The target is CcmI, a c-type cytochrome biogenesis protein from Acidobacteriota, and the sequence used here may be just one domain of it. The site is a helical surface where hydrophobic and aromatic side chains lie among polar and charged ones.

Target sequence: MIAGLILAIAAFVYTFWPENSFASQRQKTRLDYLLERKEQLYENLRDLNFEYRAGKYPEEDYAAQRAVLESEAAQLLSEIDYLQQA

The binder is a nanobody of 121 residues, which at first has no well-defined pose on the target.

Starting sequence: QVQLQESGGGLVQPGGSLRLSCAASGRISSDDSMSWFRQAPGKEREFVATASWSGGSAFYADSVQGRFTVSRDNAKNTVYLQMNSLKPEDTAVYYCAIINVFSPPSGASYWGQGTQVTVSS

A model of the two together, with the target as the first chain:
């Protein structure tokens, strides 16, 4: 007789299905967005560095573009750090 | 792991100058970057300046452009913030941060404990 096991599995799934609070879910979504944006920004920095090493930019132009992207990254990391503080 | 130590803060009159230092210990890459932030009482932490360890141009917040200069000494793993023409609104705790762009763990950031700068007559 397996019917009791099926009911126990269903009850377990139902009981442990997370209930999201509106505030908690909003904070997690914001953090997830910032982390995704960070990964995109770091990809842009790696691409810029690769192009510079390939000789596509004069050093002054590379340095100016990199400084802008790095300032953006620093500001993102400051907010991520704030959201991750216990 | 990278550890950061800020120093050089203090009390100064308006129009005065200070030079902050941030000494990094541990393993840092020439491709990592460094930024200065500040946090005034009751305000959110704000960006001040950034420069890359590999050289190149610095980037400054509008509020400090022309008054602050970031520089670095790679032999000492130290980055400086020269602050000139200081104003009372520059009063804050100043933090340095290092951002791993290419060094493992990728995307990690490291923050110092901060140094207090007070501009008051």

Each variant is built on the best design so far, called the template, and compared with it. Residues are numbered sequentially along each chain, not by an antibody scheme. Every structure and every change in binding described here is a prediction, and none has been measured.

## D32N

This swap removes a negative charge from the binder's CDR1, where D32 has no contacts that can be assigned. Where does the variant land relative to the template? On par, in predicted binding. It still has no settled pose, so the starting design remains the template.

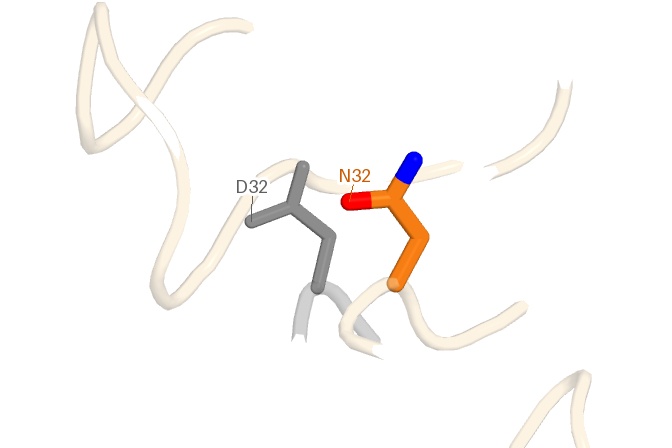
D32N, with no target residue near enough to draw; the close-ups show old side chains in gray, new ones in orange and target residues in blue. Dashes in these pictures mark polar contacts in a single prediction; the text counts only contacts that most of the models share.

## F59I

The binder's F59, in CDR2, also lacks known partners. Does replacing its ring with isoleucine help, hurt or do nothing? It helps predicted binding greatly, and the variant becomes the template. A pose emerges, with I59 against the target's A67, V68 and S71. These small side chains plausibly form a shallow patch that fits a compact, branched hydrophobe better than a broad ring.

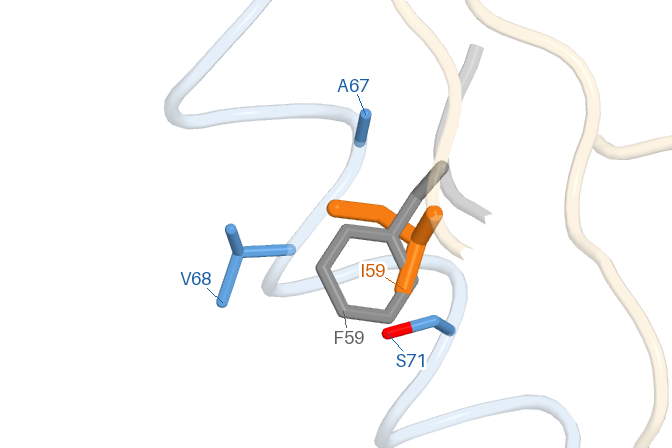
F59I beside the target's A67, V68 and S71.

## S52R and I99V

The binder's S52, in CDR2, grazes the target's A63, while I99, in CDR3, rests on the target's A74 and L77. Keep this pair of swaps or toss it? Toss it: predicted binding is far worse, and the pose becomes uncertain. Arginine may be too long for its space, or valine too short to fill its own, but the effects cannot be separated.

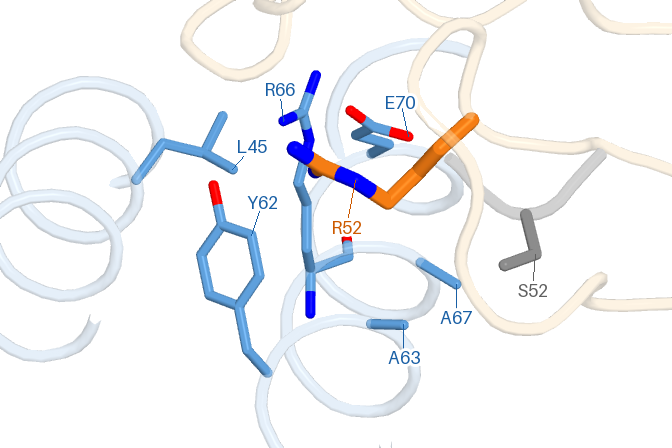
S52R laid onto the template's pose, near target residues including Y62, A63 and R66.

## T50G and I59K

Both swaps fall in CDR2, where T50 touches the target's S71 and I59 covers its A67, V68 and S71. Is this variant worse at binding than the template? Yes, it is predicted to be far worse, with no dependable pose. Glycine removes a packing side chain and lysine brings charge to a largely nonpolar patch, so either could be responsible.

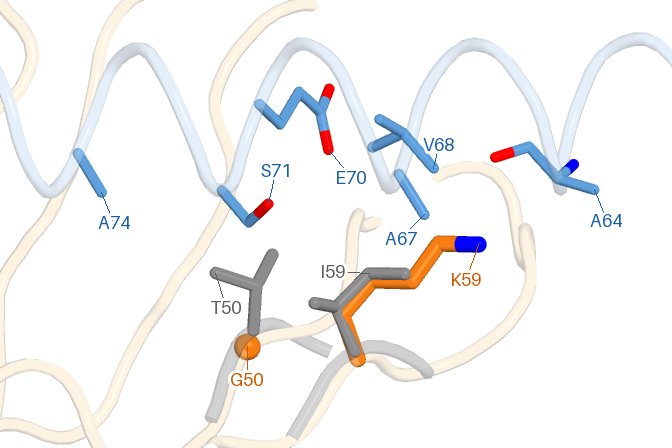
I59K and T50G laid onto the template's pose, near target residues including A67, V68 and S71.

## S106L and S109L

In CDR3, S106 only brushes the target's Y42, and S109 lies against its L77. With leucine at both positions, is binding any worse? No, it is predicted to be far better, and both swaps enter the template.

L106 packs against Y42, and L109 against L77 and D81. The binder's S33 and W111 gain hydrogen bonds to the target's E70 and D81, respectively. Meanwhile the binder's R45 loses its bonds to S78 and D81, and its F102 leaves the target's R46. Better burial of Y42 and L77 probably outweighs those losses, though neither leucine can be credited alone.

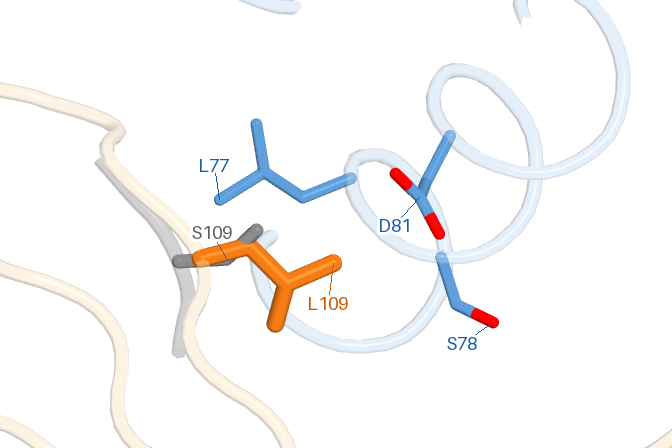
S109L beside the target's L77, S78 and D81.

## S33N and G107L

S33, in CDR1, touches and hydrogen-bonds to the target's E70. G107, in CDR3, is only just in reach of the target's K38, Y42 and L77. How would these swaps change the interaction? They are predicted to weaken it greatly, so the template stands.

N33 keeps the bond and L107 packs against those same neighbours, so the local contacts do not explain the drop. Elsewhere, the binder's T50 and V101 lose the target's E70 and L45, and its N100 loses a backbone hydrogen bond to Y42.

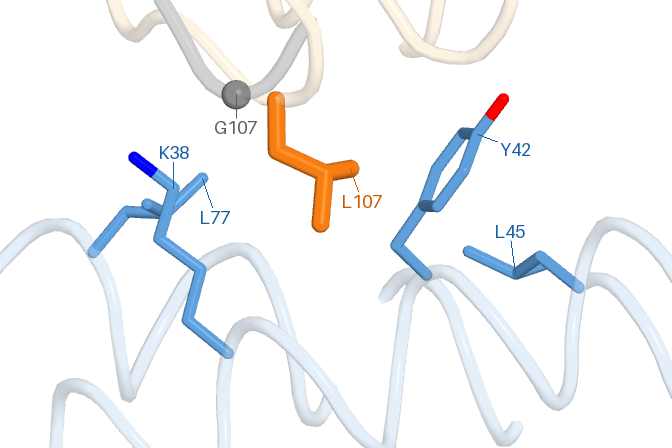
G107L among the target's K38, Y42, L45 and L77.

## V101I and G107L

Here G107L comes with another CDR3 swap, at V101, which rests on the target's L45 and E70. Where does this variant land? Above the template in predicted binding, and both swaps are carried forward.

I101 keeps valine's partners, while L107 packs against K38, Y42 and L77. The binder's W53 gains the target's Y52, and F102 trades R66 for Y42, though the N100 bond to Y42 and the L109 contact with D81 go. Fuller hydrophobic packing is the likely benefit. Since L107 is acceptable here, S33N becomes the main suspect in the previous variant, unless I101 is compensating.

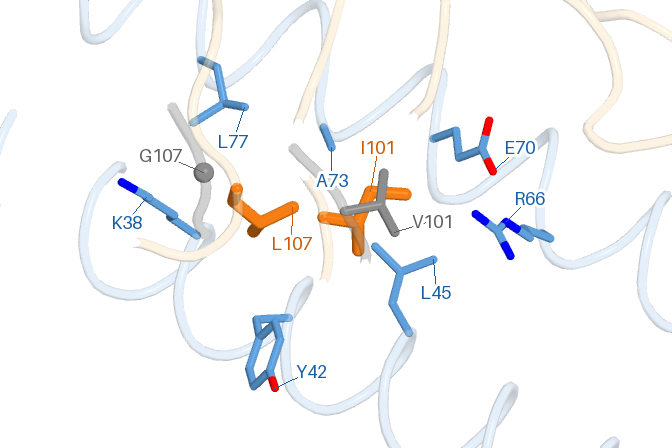
G107L and V101I near target residues including K38, Y42, L45, E70 and L77.

## I59T and L109R

The binder's I59 covers the target's A67, V68 and S71, and its L109 sits on L77. Do these polar replacements help, hurt or make no difference? They hurt predicted binding badly.

T59 hydrogen-bonds to the backbone of A67 but gives up V68, and R109 adds a salt bridge to D81. The binder's F37 gains Q75, while I99, F102 and L107 lose the target's A73, Y42 and L77, respectively. The new polar bonds apparently cannot pay for the lost packing.

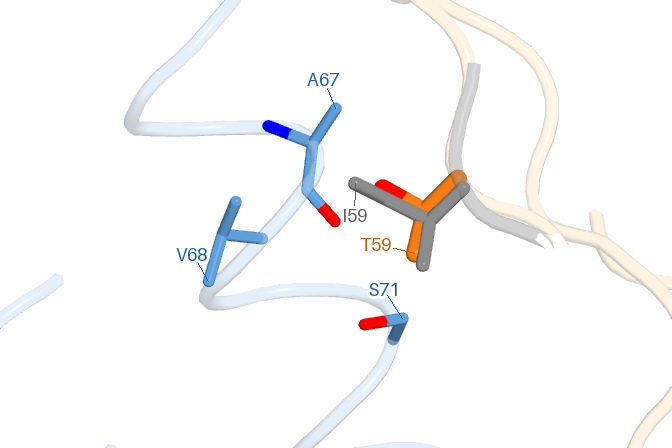
I59T beside the target's A67, V68 and S71.

## L109W

This time the binder's L109, resting on the target's L77, changes alone, to tryptophan. Is it one to keep? No, predicted binding worsens.

W109 spreads over L77, S78 and D81, and the binder's R45 regains its salt bridge to D81. However, F102 loses Y42, L107 loses L77, and W111 loses its hydrogen bond to D81. The ring seems to win its contacts by displacing its neighbours.

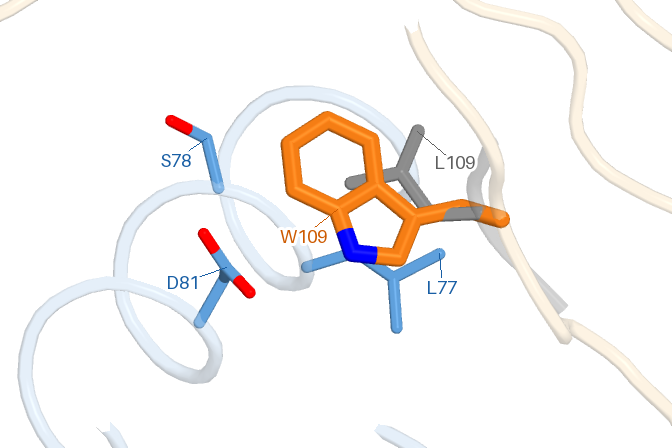
L109W beside the target's L77, S78 and D81.

## S33E and I59A

The binder's S33 hydrogen-bonds to the target's E70, and I59 fills the patch around the target's V68. Does this variant bind worse than the template? Yes, far worse in the prediction, and no clear pose survives. Glutamate would face a like charge in E70, while alanine would leave the patch mostly uncovered; either may be enough.

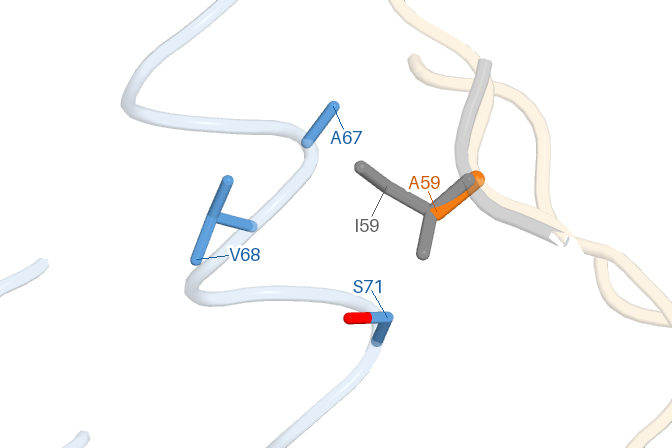
I59A laid onto the template's pose, beside the target's A67, V68 and S71.

## W53R and L106M

The binder's W53, in CDR2, lies across the target's Y52, E59, Y62 and R66, and L106 touches its Y42. Is binding poorer after these swaps? No, it is predicted to be comparable, and the template stays.

The new arginine retains Y62 and R66, despite sharing the latter's charge. M106 still covers Y42, and the binder's S57 picks up A64. Methionine is a natural stand-in for leucine, but the contacts do not explain why losing tryptophan seems to cost so little.

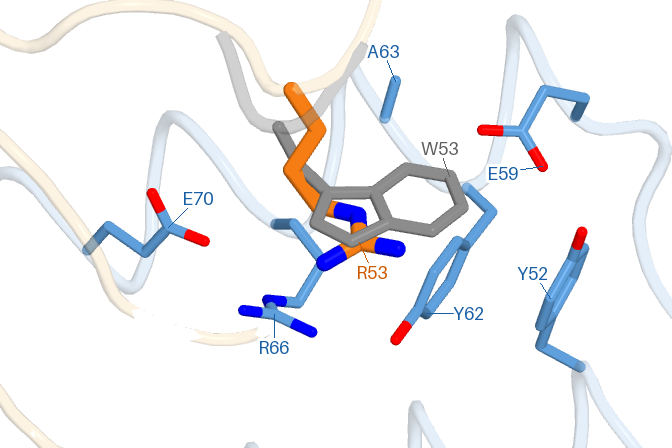
W53R near target residues including Y52, E59, Y62 and R66.

## S54E and L107I

S54, in CDR2, skims the target's E59 and A63, while L107 packs against its K38, Y42 and L77. What would these swaps do to the interaction? They are expected to weaken it sharply.

E54 finds no stable partner. I107 keeps leucine's contacts and adds a backbone hydrogen bond to K38, but the binder's W53 loses the target's E59, and I99 loses A73. Repulsion from E59 could be at work, as could isoleucine's different branching.

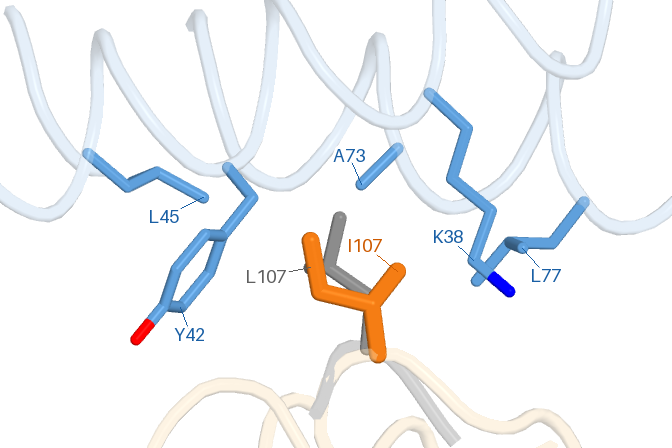
L107I among target residues including K38, Y42 and L77.

## S54G and F102I

Now the lightly engaged S54 becomes glycine, and F102, a CDR3 residue lying on the target's Y42, L45 and N49, becomes isoleucine. Where does the variant land? Far below the template in predicted binding.

G54 has no lasting contact, and I102 only grazes N49 and R66. The binder's D31 loses its salt bridge to R66, and W53 loses the target's Y52 and E59. Isoleucine probably lacks the ring's reach, though glycine may also loosen CDR2.

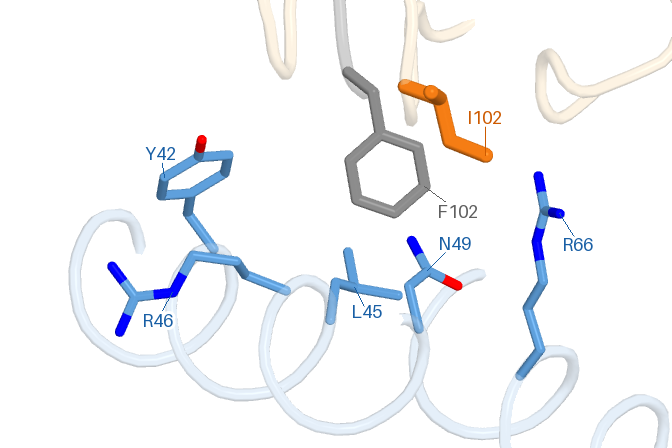
F102I near target residues including Y42, L45, N49 and R66.

## D31P and S35D

In CDR1, D31 forms salt bridges with the target's R53 and R66, plus a backbone hydrogen bond to R66. The binder's S35 is at the edge of contact with A74. Is this pair helpful, harmful or neutral? Very harmful to predicted binding, with the pose left unresolved. Proline removes the charge and constrains the loop, while aspartate at 35 may be buried without a partner.

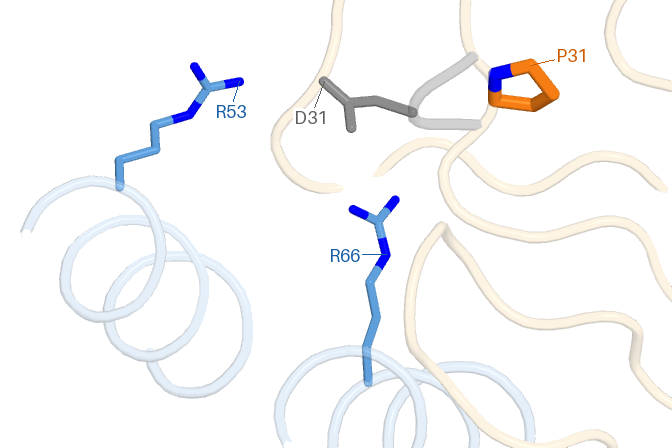
D31P laid onto the template's pose, beside the target's R53 and R66.

## S35D and T50M

S35D, near the target's A74, now accompanies a swap at T50, which touches the target's E70 and S71. Keep or toss? Toss, because predicted binding falls steeply and no reliable pose remains. The shared aspartate is a suspect, but it is never tried alone, and methionine could overfill threonine's space.

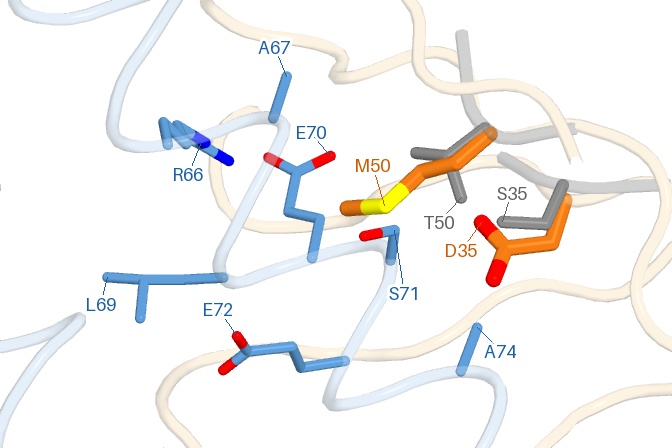
T50M and S35D laid onto the template's pose, near target residues including E70, S71 and A74.

## L109Y

Tyrosine replaces the binder's L109, on the target's L77. Is this variant worse at binding the target? Yes, it is predicted to be far worse.

Y109 touches L77 and S78, and the binder's F37 gains Q75. As with tryptophan, F102 loses Y42, L107 loses L77, and W111 loses its bond to D81. Rings here seem to disturb the surrounding packing, though size alone cannot explain why tyrosine costs more.

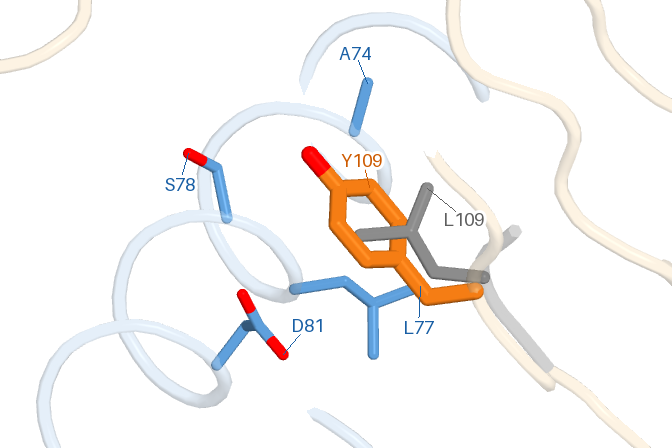
L109Y beside the target's A74, L77, S78 and D81.

## L106N and L109D

These CDR3 leucines cover the target's Y42 and L77, respectively. Is binding worse with asparagine and aspartate in their places? Yes, far worse by prediction, and the pose is no longer defined. Both roughly mimic leucine's shape, which suggests that hydrophobic character matters at one or both positions. D109 may also be repelled by the target's D81.

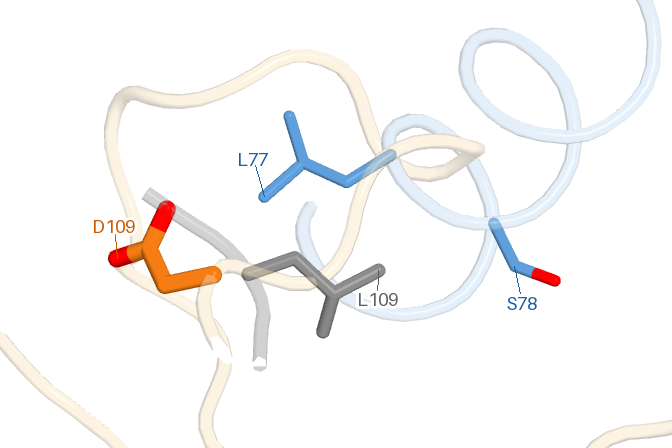
L109D laid onto the template's pose, beside the target's L77 and S78.

## S33D and F102L

The binder's S33 bonds to the target's E70, and F102 spans its Y42, L45 and N49. How would these swaps alter the interaction? They are predicted to weaken it severely, leaving no trustworthy pose. Each echoes an earlier loss: an acid facing E70, and an aliphatic side chain replacing the ring. Their shares of the damage are unknown.

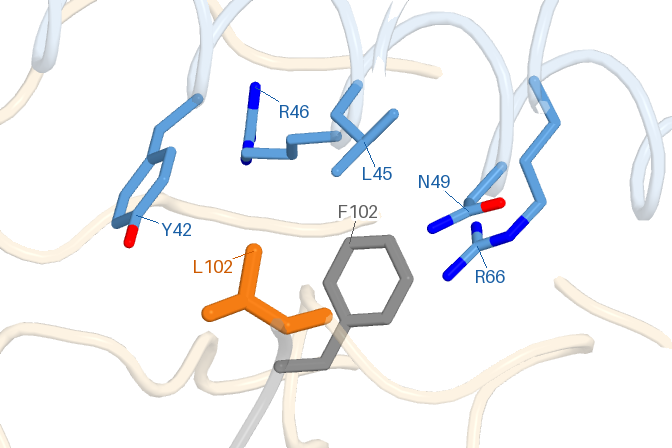
F102L near target residues including Y42, L45 and N49.

## The resulting design

The best design carries F59I, V101I, S106L, G107L and S109L. It is predicted to bind far better than the start, with a confidently modelled interface.

Final sequence: QVQLQESGGGLVQPGGSLRLSCAASGRISSDDSMSWFRQAPGKEREFVATASWSGGSAIYADSVQGRFTVSRDNAKNTVYLQMNSLKPEDTAVYYCAIINIFSPPLLALYWGQGTQVTVSS

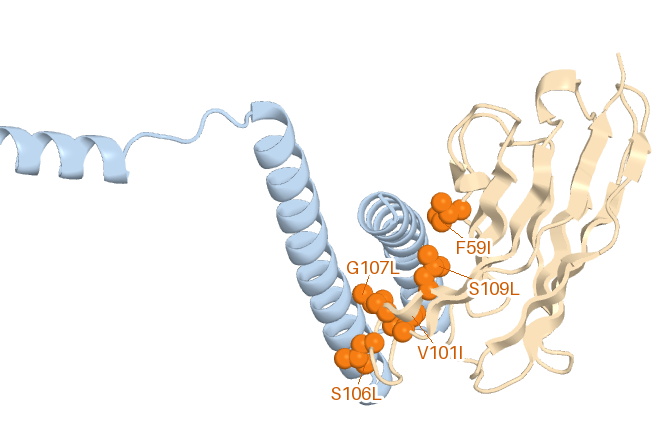
The whole final complex, with the target in pale blue, the binder in pale orange and side chains that differ from the start as orange spheres.

## What this target wants

The predictions favor hydrophobic side chains of well-matched shape. The clearest cases are isoleucine at binder position 59, over the target's A67, V68 and S71, and leucine rather than an aromatic ring at 109, over L77. The rest of CDR3 extends this cover: I99 on A73, A74 and L77, I101 on L45 and E70, F102 on Y42, L45 and N49, and L106 and L107 around Y42. Methionine at 106 and arginine at 53 appear tolerable, at least together.

The modelled polar anchors are the binder's D31 with the target's R53 and R66, S33 with E70, and W111 with D81. The binder's T50 and framework residues F37 and F47 add packing along the helix from E70 to S78.

On the weaker evidence of paired swaps, the predictions argue against polar or tiny residues at 59, charges at 109, acids at 33, 35 and 54, and losing the ring at 102. Above all, they discourage gaining a hydrogen bond or salt bridge at the expense of packing on the target's V68, Y42 and L77.